Q: The target is an AMP-dependent synthetase/ligase domain-containing protein from Pentapetalae: MILSGENVEPSVIEEAAMRSSLIQQIVVIGQDQRRLGAIIVPNREEVSLEAKKLMSSSSSIQETEAVKKILREELRKWTWDCSFQVNGPVLVVEEAFTVDNGLMTPTMKVKRDQVSSLYRHQIEELYK

The starting design is a 64-residue minibinder: SAARKRRELEEQIAAIKRYYGEKMQRWARRLRGDRVEARRTVRILRRKMLFRIRLAIEAYRRSQ

How does it sit on the target?

A: It binds through two helices in the model. All structures and outcomes here come from computation, not from experiment.

On helix 1, binder K23, R26 and R30 form salt bridges with target E15, and W27 lies across target E15, A16 and R19. Binder I16 and Y19 rest against target M108, while Q12 hydrogen-bonds to the backbone of target P106.

On helix 2, binder E37, R40 and T41 gather around target R19. Binder K48 hydrogen-bonds to the backbone of target M18, S20 and I23, and binder R52 reaches target Q25, F97 and M108.

Q: Y20->E/L45->F/L55->R in the binder: good idea or bad idea for binding?

A: Neither, really. Predicted binding holds steady. The larger F45 settles against target M18 and R19, but E20 gives up the tyrosine's light touch on target M18 and M108, and R55 only grazes target A96. Elsewhere, binder W27 gains a hydrogen bond to target E15 as K23 loses its salt bridge there. Gains and losses may cancel, and the starting design remains the current lead.

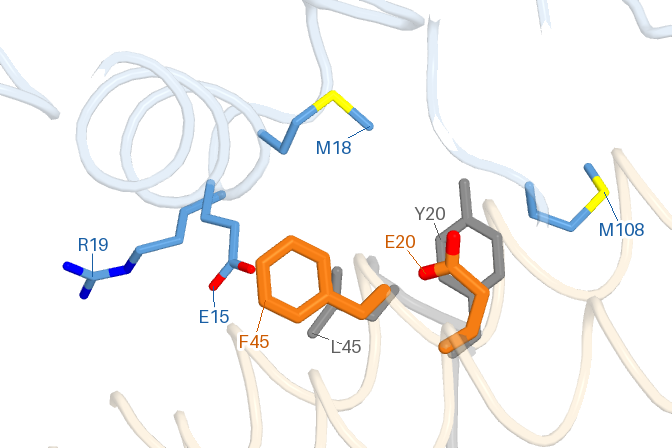
Binder L45->F and Y20->E near target E15, M18, R19 and M108, with old side chains gray, new ones orange and target residues blue. Each close-up shows one of several predicted models, with close polar atoms joined by dashes; the discussion ignores those that don't recur across predictions.

Q: Does binding rise after Q12->K/K23->E/I44->A?

A: No, it is predicted to fall sharply. The original residues meet target P106, E15 and S21, respectively, but the mutant cannot be placed reliably, so its contacts are unknown. A glutamate facing target E15 plausibly turns attraction into repulsion, though any of the substitutions could contribute.

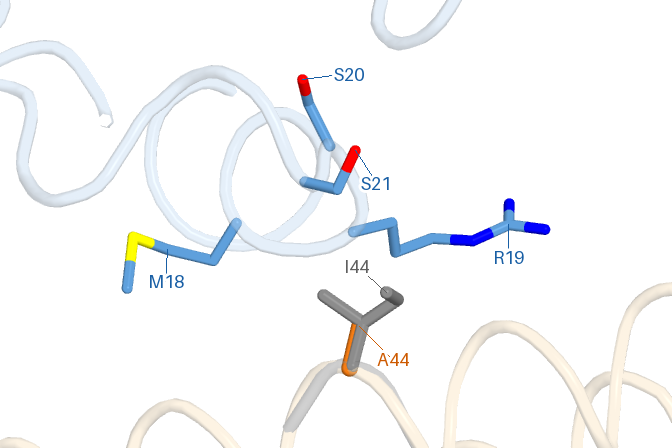
Binder I44->A, laid onto the earlier design's pose, beside target M18, R19, S20 and S21.

Q: Which direction does binding move with K17->E?

A: Nowhere; the prediction stays flat. Neither side chain keeps a contact with the target, which probably explains why reversing the charge matters so little. The current lead keeps K17.

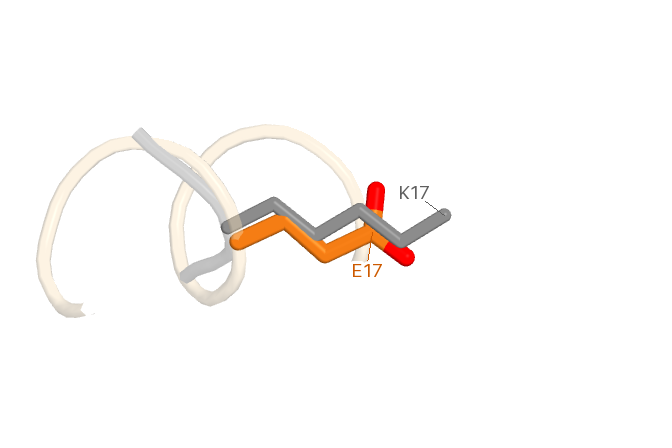
Binder K17->E, with no target residue close enough to draw.

Q: Gain, loss or no change from Q12->H?

A: No change in predicted binding, so it is not adopted. The hydrogen bond to the backbone of target P106 disappears, and histidine merely brushes target V99, P106 and M108. That bond appears dispensable.

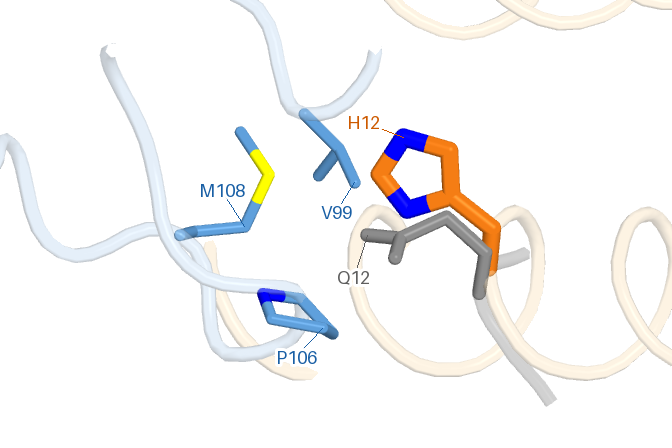
Binder Q12->H beside target V99, P106 and M108.

Q: If we make Q12->I/Y19->F/W27->Y, do we lose affinity?

A: Yes, predicted affinity falls steeply. Binder I12 loses touch with the target, while F19 still meets target M108. Where the tryptophan spans target E15, A16 and R19, the smaller Y27 covers only R19, and binder L31 loses its packing on that arginine too. Reduced coverage of this target helix is a plausible cause, but no mutant changes W27 alone.

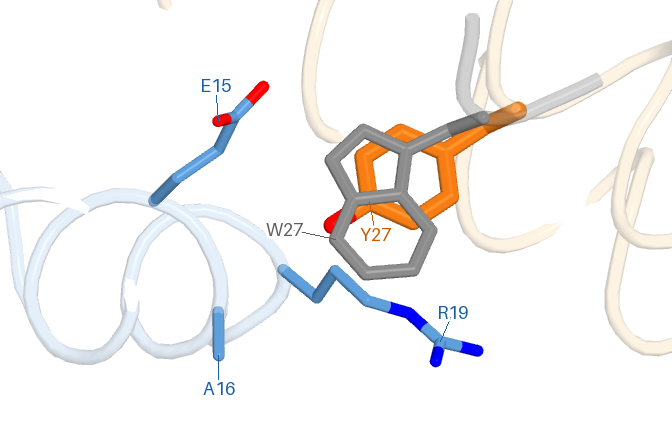
Binder W27->Y beside target E15, A16 and R19.

Q: Is Y19->R/R30->Y/T41->E a good idea or a bad one for binding?

A: A bad one in the model; binding drops a long way, and no dependable pose emerges. In the current lead, Y19 covers target M108, R30 pairs with target E15, and T41 hydrogen-bonds to target R19. Placing a charge beside a methionine while removing a salt bridge could be costly, but there are no new contacts to confirm it.

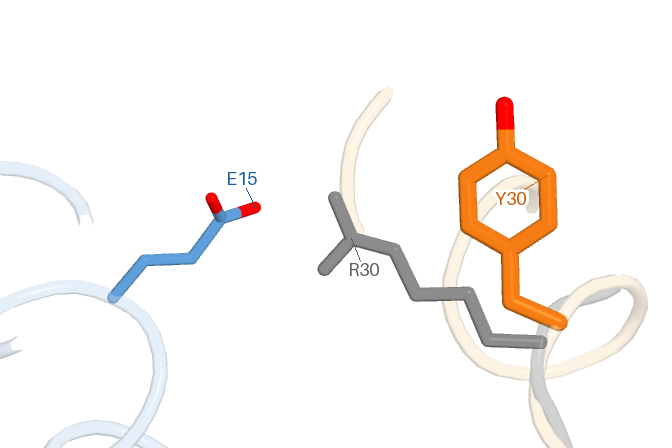
Binder R30->Y, laid onto the earlier design's pose, beside target E15.

Q: Can you determine whether binding rises after K23->M/L45->I/A59->D?

A: Yes, it is predicted to rise, and this mutant becomes the current lead. Binder M23 gives up the salt bridge to target E15 but packs against both E15 and M18. With binder R26 and R30 already pairing with that glutamate, a nonpolar chain may be more useful here.

Binder I45 grazes target M18 just as leucine does. D59 puts a negative charge near target D100, where alanine simply packs, which hardly explains a gain. All three substitutions carry forward, with their separate effects unresolved.

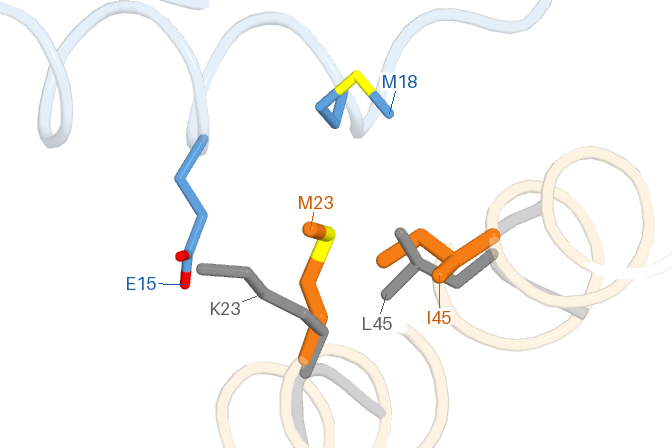
Binder K23->M and L45->I beside target E15 and M18.

Q: Which way does binding move with I44->M?

A: Downward, by the prediction. Both side chains lean on target S21, so the contacts do not explain the loss. Perhaps the stiffer, branched isoleucine fits this loop better than flexible methionine.

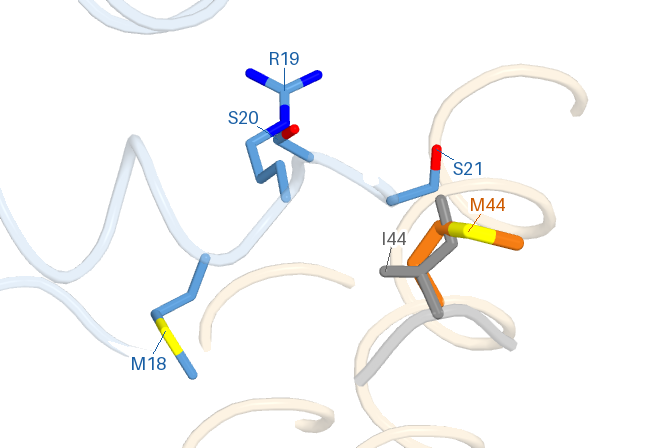
Binder I44->M beside target M18, R19, S20 and S21.

Q: Does L55->I bring a gain, a loss or no change?

A: No change in computed binding. In the current lead, L55 has no lasting target contact, and isoleucine only skims target A96 and T98. The position seems peripheral, and leucine stays.

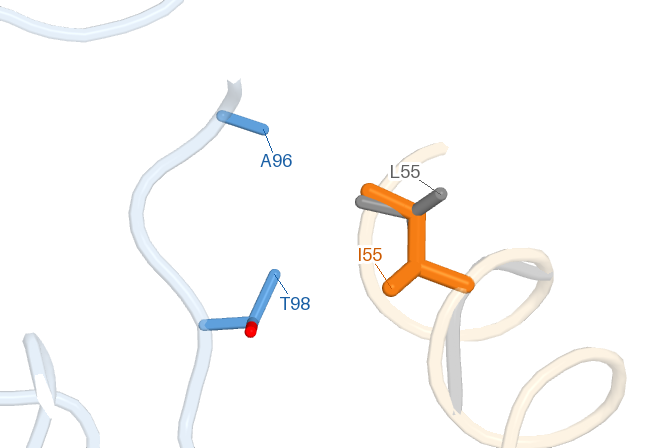
Binder L55->I beside target A96 and T98.

Q: Do we lose affinity with L31->F/K48->R/F51->W?

A: Yes, a large loss is predicted. Binder F31 makes only glancing contact with target R19, where leucine packs against it. R48 keeps hydrogen bonds to the backbone of target M18 and I23 but trades S20 for Q24, and W51 still rests on target Q24.

Farther away, binder M23 loses target M18, and R30 loses its salt bridge to target E15. All three replacements are bulkier, so together they may shift how the helices sit.

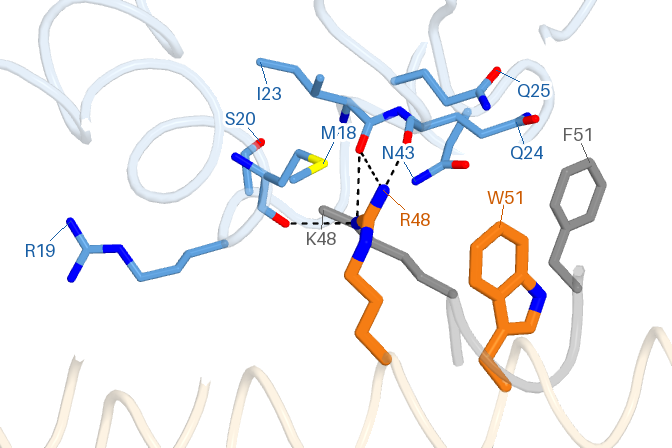
Binder K48->R and F51->W beside target M18, R19, S20, I23, Q24, Q25 and N43.

Q: What about R52->M, good idea or bad?

A: Good idea; predicted affinity rises, and this becomes the current lead. Just before the substitution, binder R52 hydrogen-bonds to the backbone of target F97 and packs against target M104. Methionine drops that bond and nestles against both target M104 and M108. This substitution stands alone, so it earns the credit. The likely reason is that a patch of methionines suits a nonpolar partner better than a charged one.

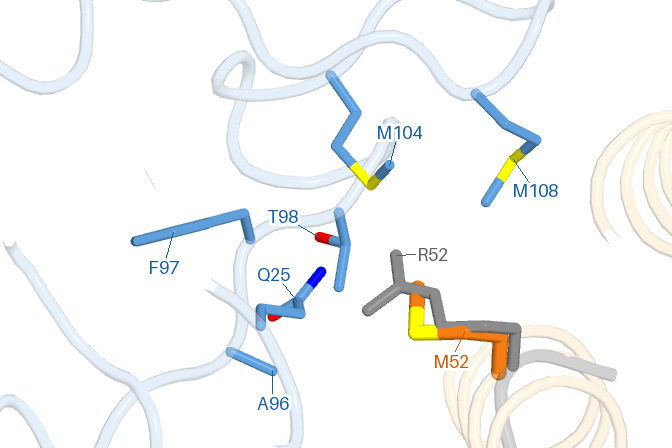
Binder R52->M beside target Q25, A96, F97, T98, M104 and M108.

Q: Does binding go up after Q12->N/R35->P/E58->A?

A: No, it stays flat in the model, and the current lead is unchanged. The shorter N12 misses the hydrogen bond to target P106 and just brushes V99 and M108, again suggesting that the bond is optional. Binder positions 35 and 58 hold no stable target contact before or after.

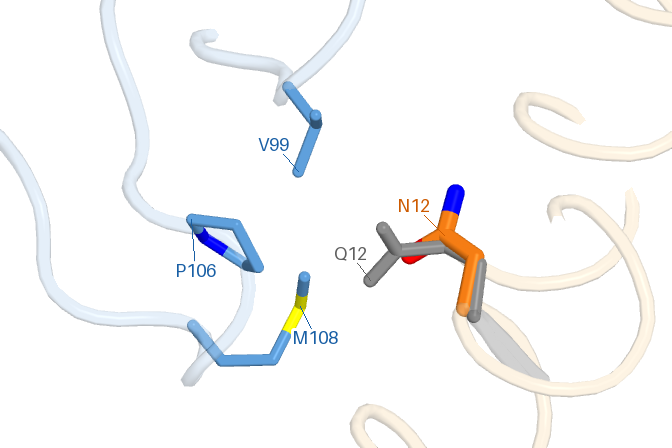
Binder Q12->N beside target V99, P106 and M108.

Q: In which direction does A15->I/Y19->I/Y20->R move binding?

A: Far downward, as computed. Binder I15 gains packing on target T107 and I19 still meets target M108, but R20 loses the tyrosine's faint contacts with target M18 and M108. Binder M23 also comes away from target E15 and M18, and T41 loses its hydrogen bond to target R19. The combination may unseat helix 1, outweighing the added contact.

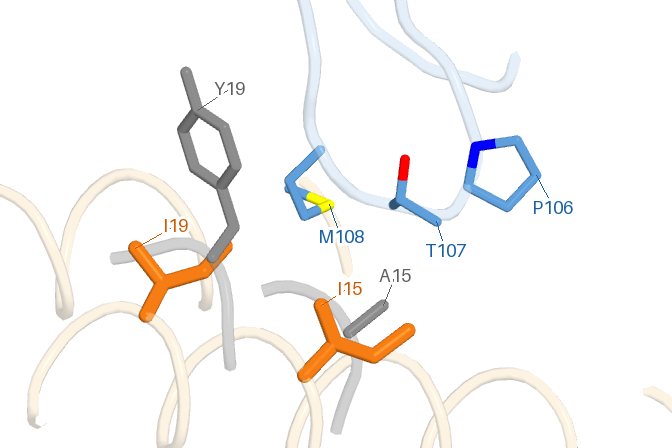
Binder Y19->I and A15->I beside target P106, T107 and M108.

Q: Gain, loss or no change from W27->R/R30->M/T41->S?

A: A predicted loss. Binder R27 forms a salt bridge to target E15 as position 30 gives one up. However, it lacks the tryptophan's packing on target E15 and A16 and brings positive charge close to target R19. Binder S41 keeps the hydrogen bond to that arginine but not the packing. Moving the salt bridge apparently cannot make up for the lost surface.

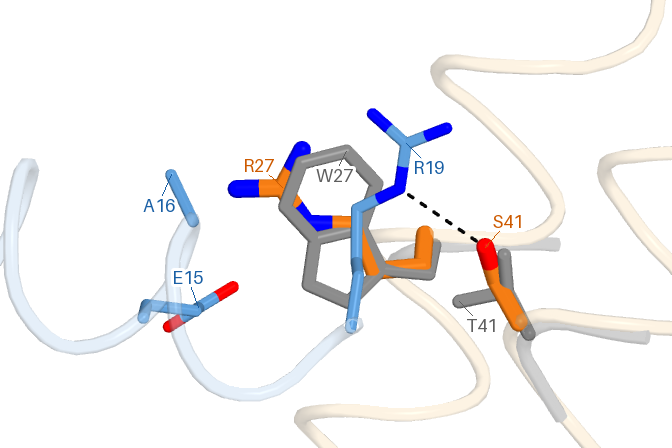
Binder W27->R and T41->S beside target E15, A16 and R19.

Q: If we make Y20->R/R26->A/R40->L, is affinity lost?

A: Yes, modelled affinity falls a great deal. None of the new side chains holds on to the target, so binder R26's salt bridge to target E15 and R40's packing on target W78 both vanish. Despite some new packing elsewhere, binder Y19 leaves target M108, and M23 leaves target E15 and M18. Both mutants containing Y20->R lose this M23 packing, which casts suspicion on that substitution without isolating it.

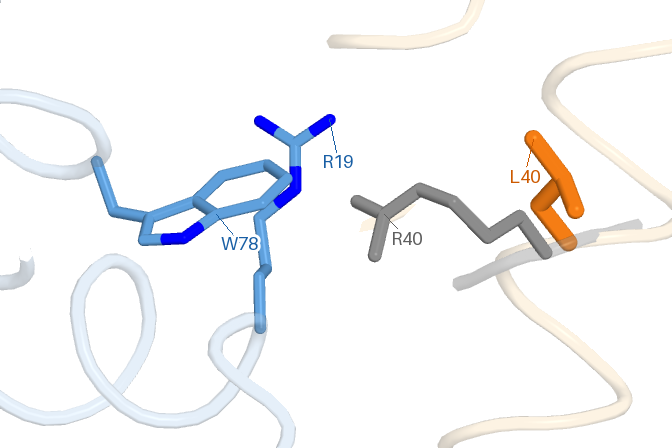
Binder R40->L beside target R19 and W78.

Q: T41->V: good or bad for binding?

A: Neither; binding is expected to hold steady, and threonine stays. Valine has a similar shape and still packs against target R19, but has no hydroxyl to hydrogen-bond with it. That arginine also loses its salt bridge with binder E37 and its packing with L31, while the like charge of binder R40 is no longer close. These shifts may offset each other, or shape may matter more here than the hydrogen bond.

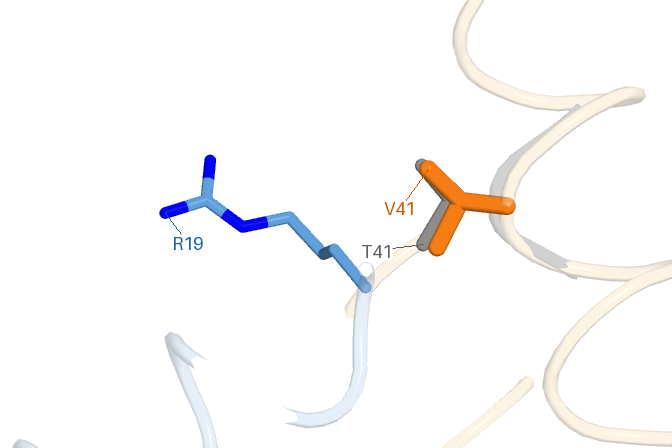
Binder T41->V beside target R19.

Q: Which design comes out best overall?

A: The one carrying K23->M/L45->I/R52->M/A59->D, which has a confidently modelled interface and is predicted to bind far better than the start: SAARKRRELEEQIAAIKRYYGEMMQRWARRLRGDRVEARRTVRIIRRKMLFMIRLAIEDYRRSQ

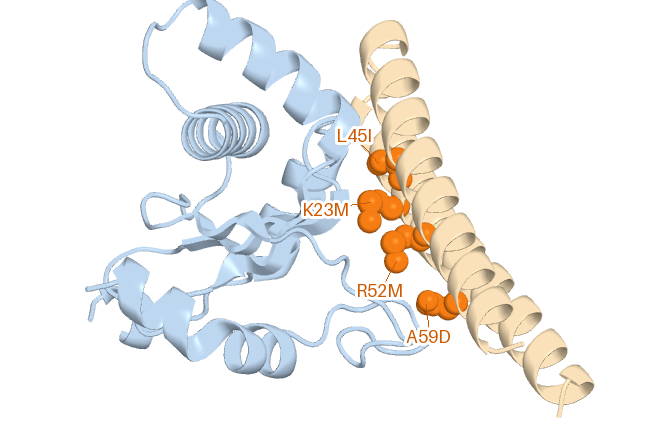
The whole final complex, with the target pale blue, the binder pale orange and side chains that differ from the start as orange spheres.

Q: So what does this target want from a binder?

A: The predictions favor nonpolar contact with its methionines. The clearest case is binder M52 against target M104 and M108, with binder I16 and Y19 also covering M108. Binder M23 against target M18 fits the same pattern, although its gain is shared with other substitutions.

Around target E15 and R19, they favor a broad aromatic at binder position 27, arginines at 26 and 30, and a small branched residue at 41. Isoleucine is preferred to methionine at 44. The best design also keeps binder R40 on target W78, K48 bonded to the target backbone and F51 on target Q24, though these are only varied in combination.

Binder positions 12, 17 and 55 tolerate the single substitutions tried. The predictions argue against combinations that replace W27, put an acid opposite target E15, place arginine at binder 19 or 20, or enlarge 31, 48 and 51 together.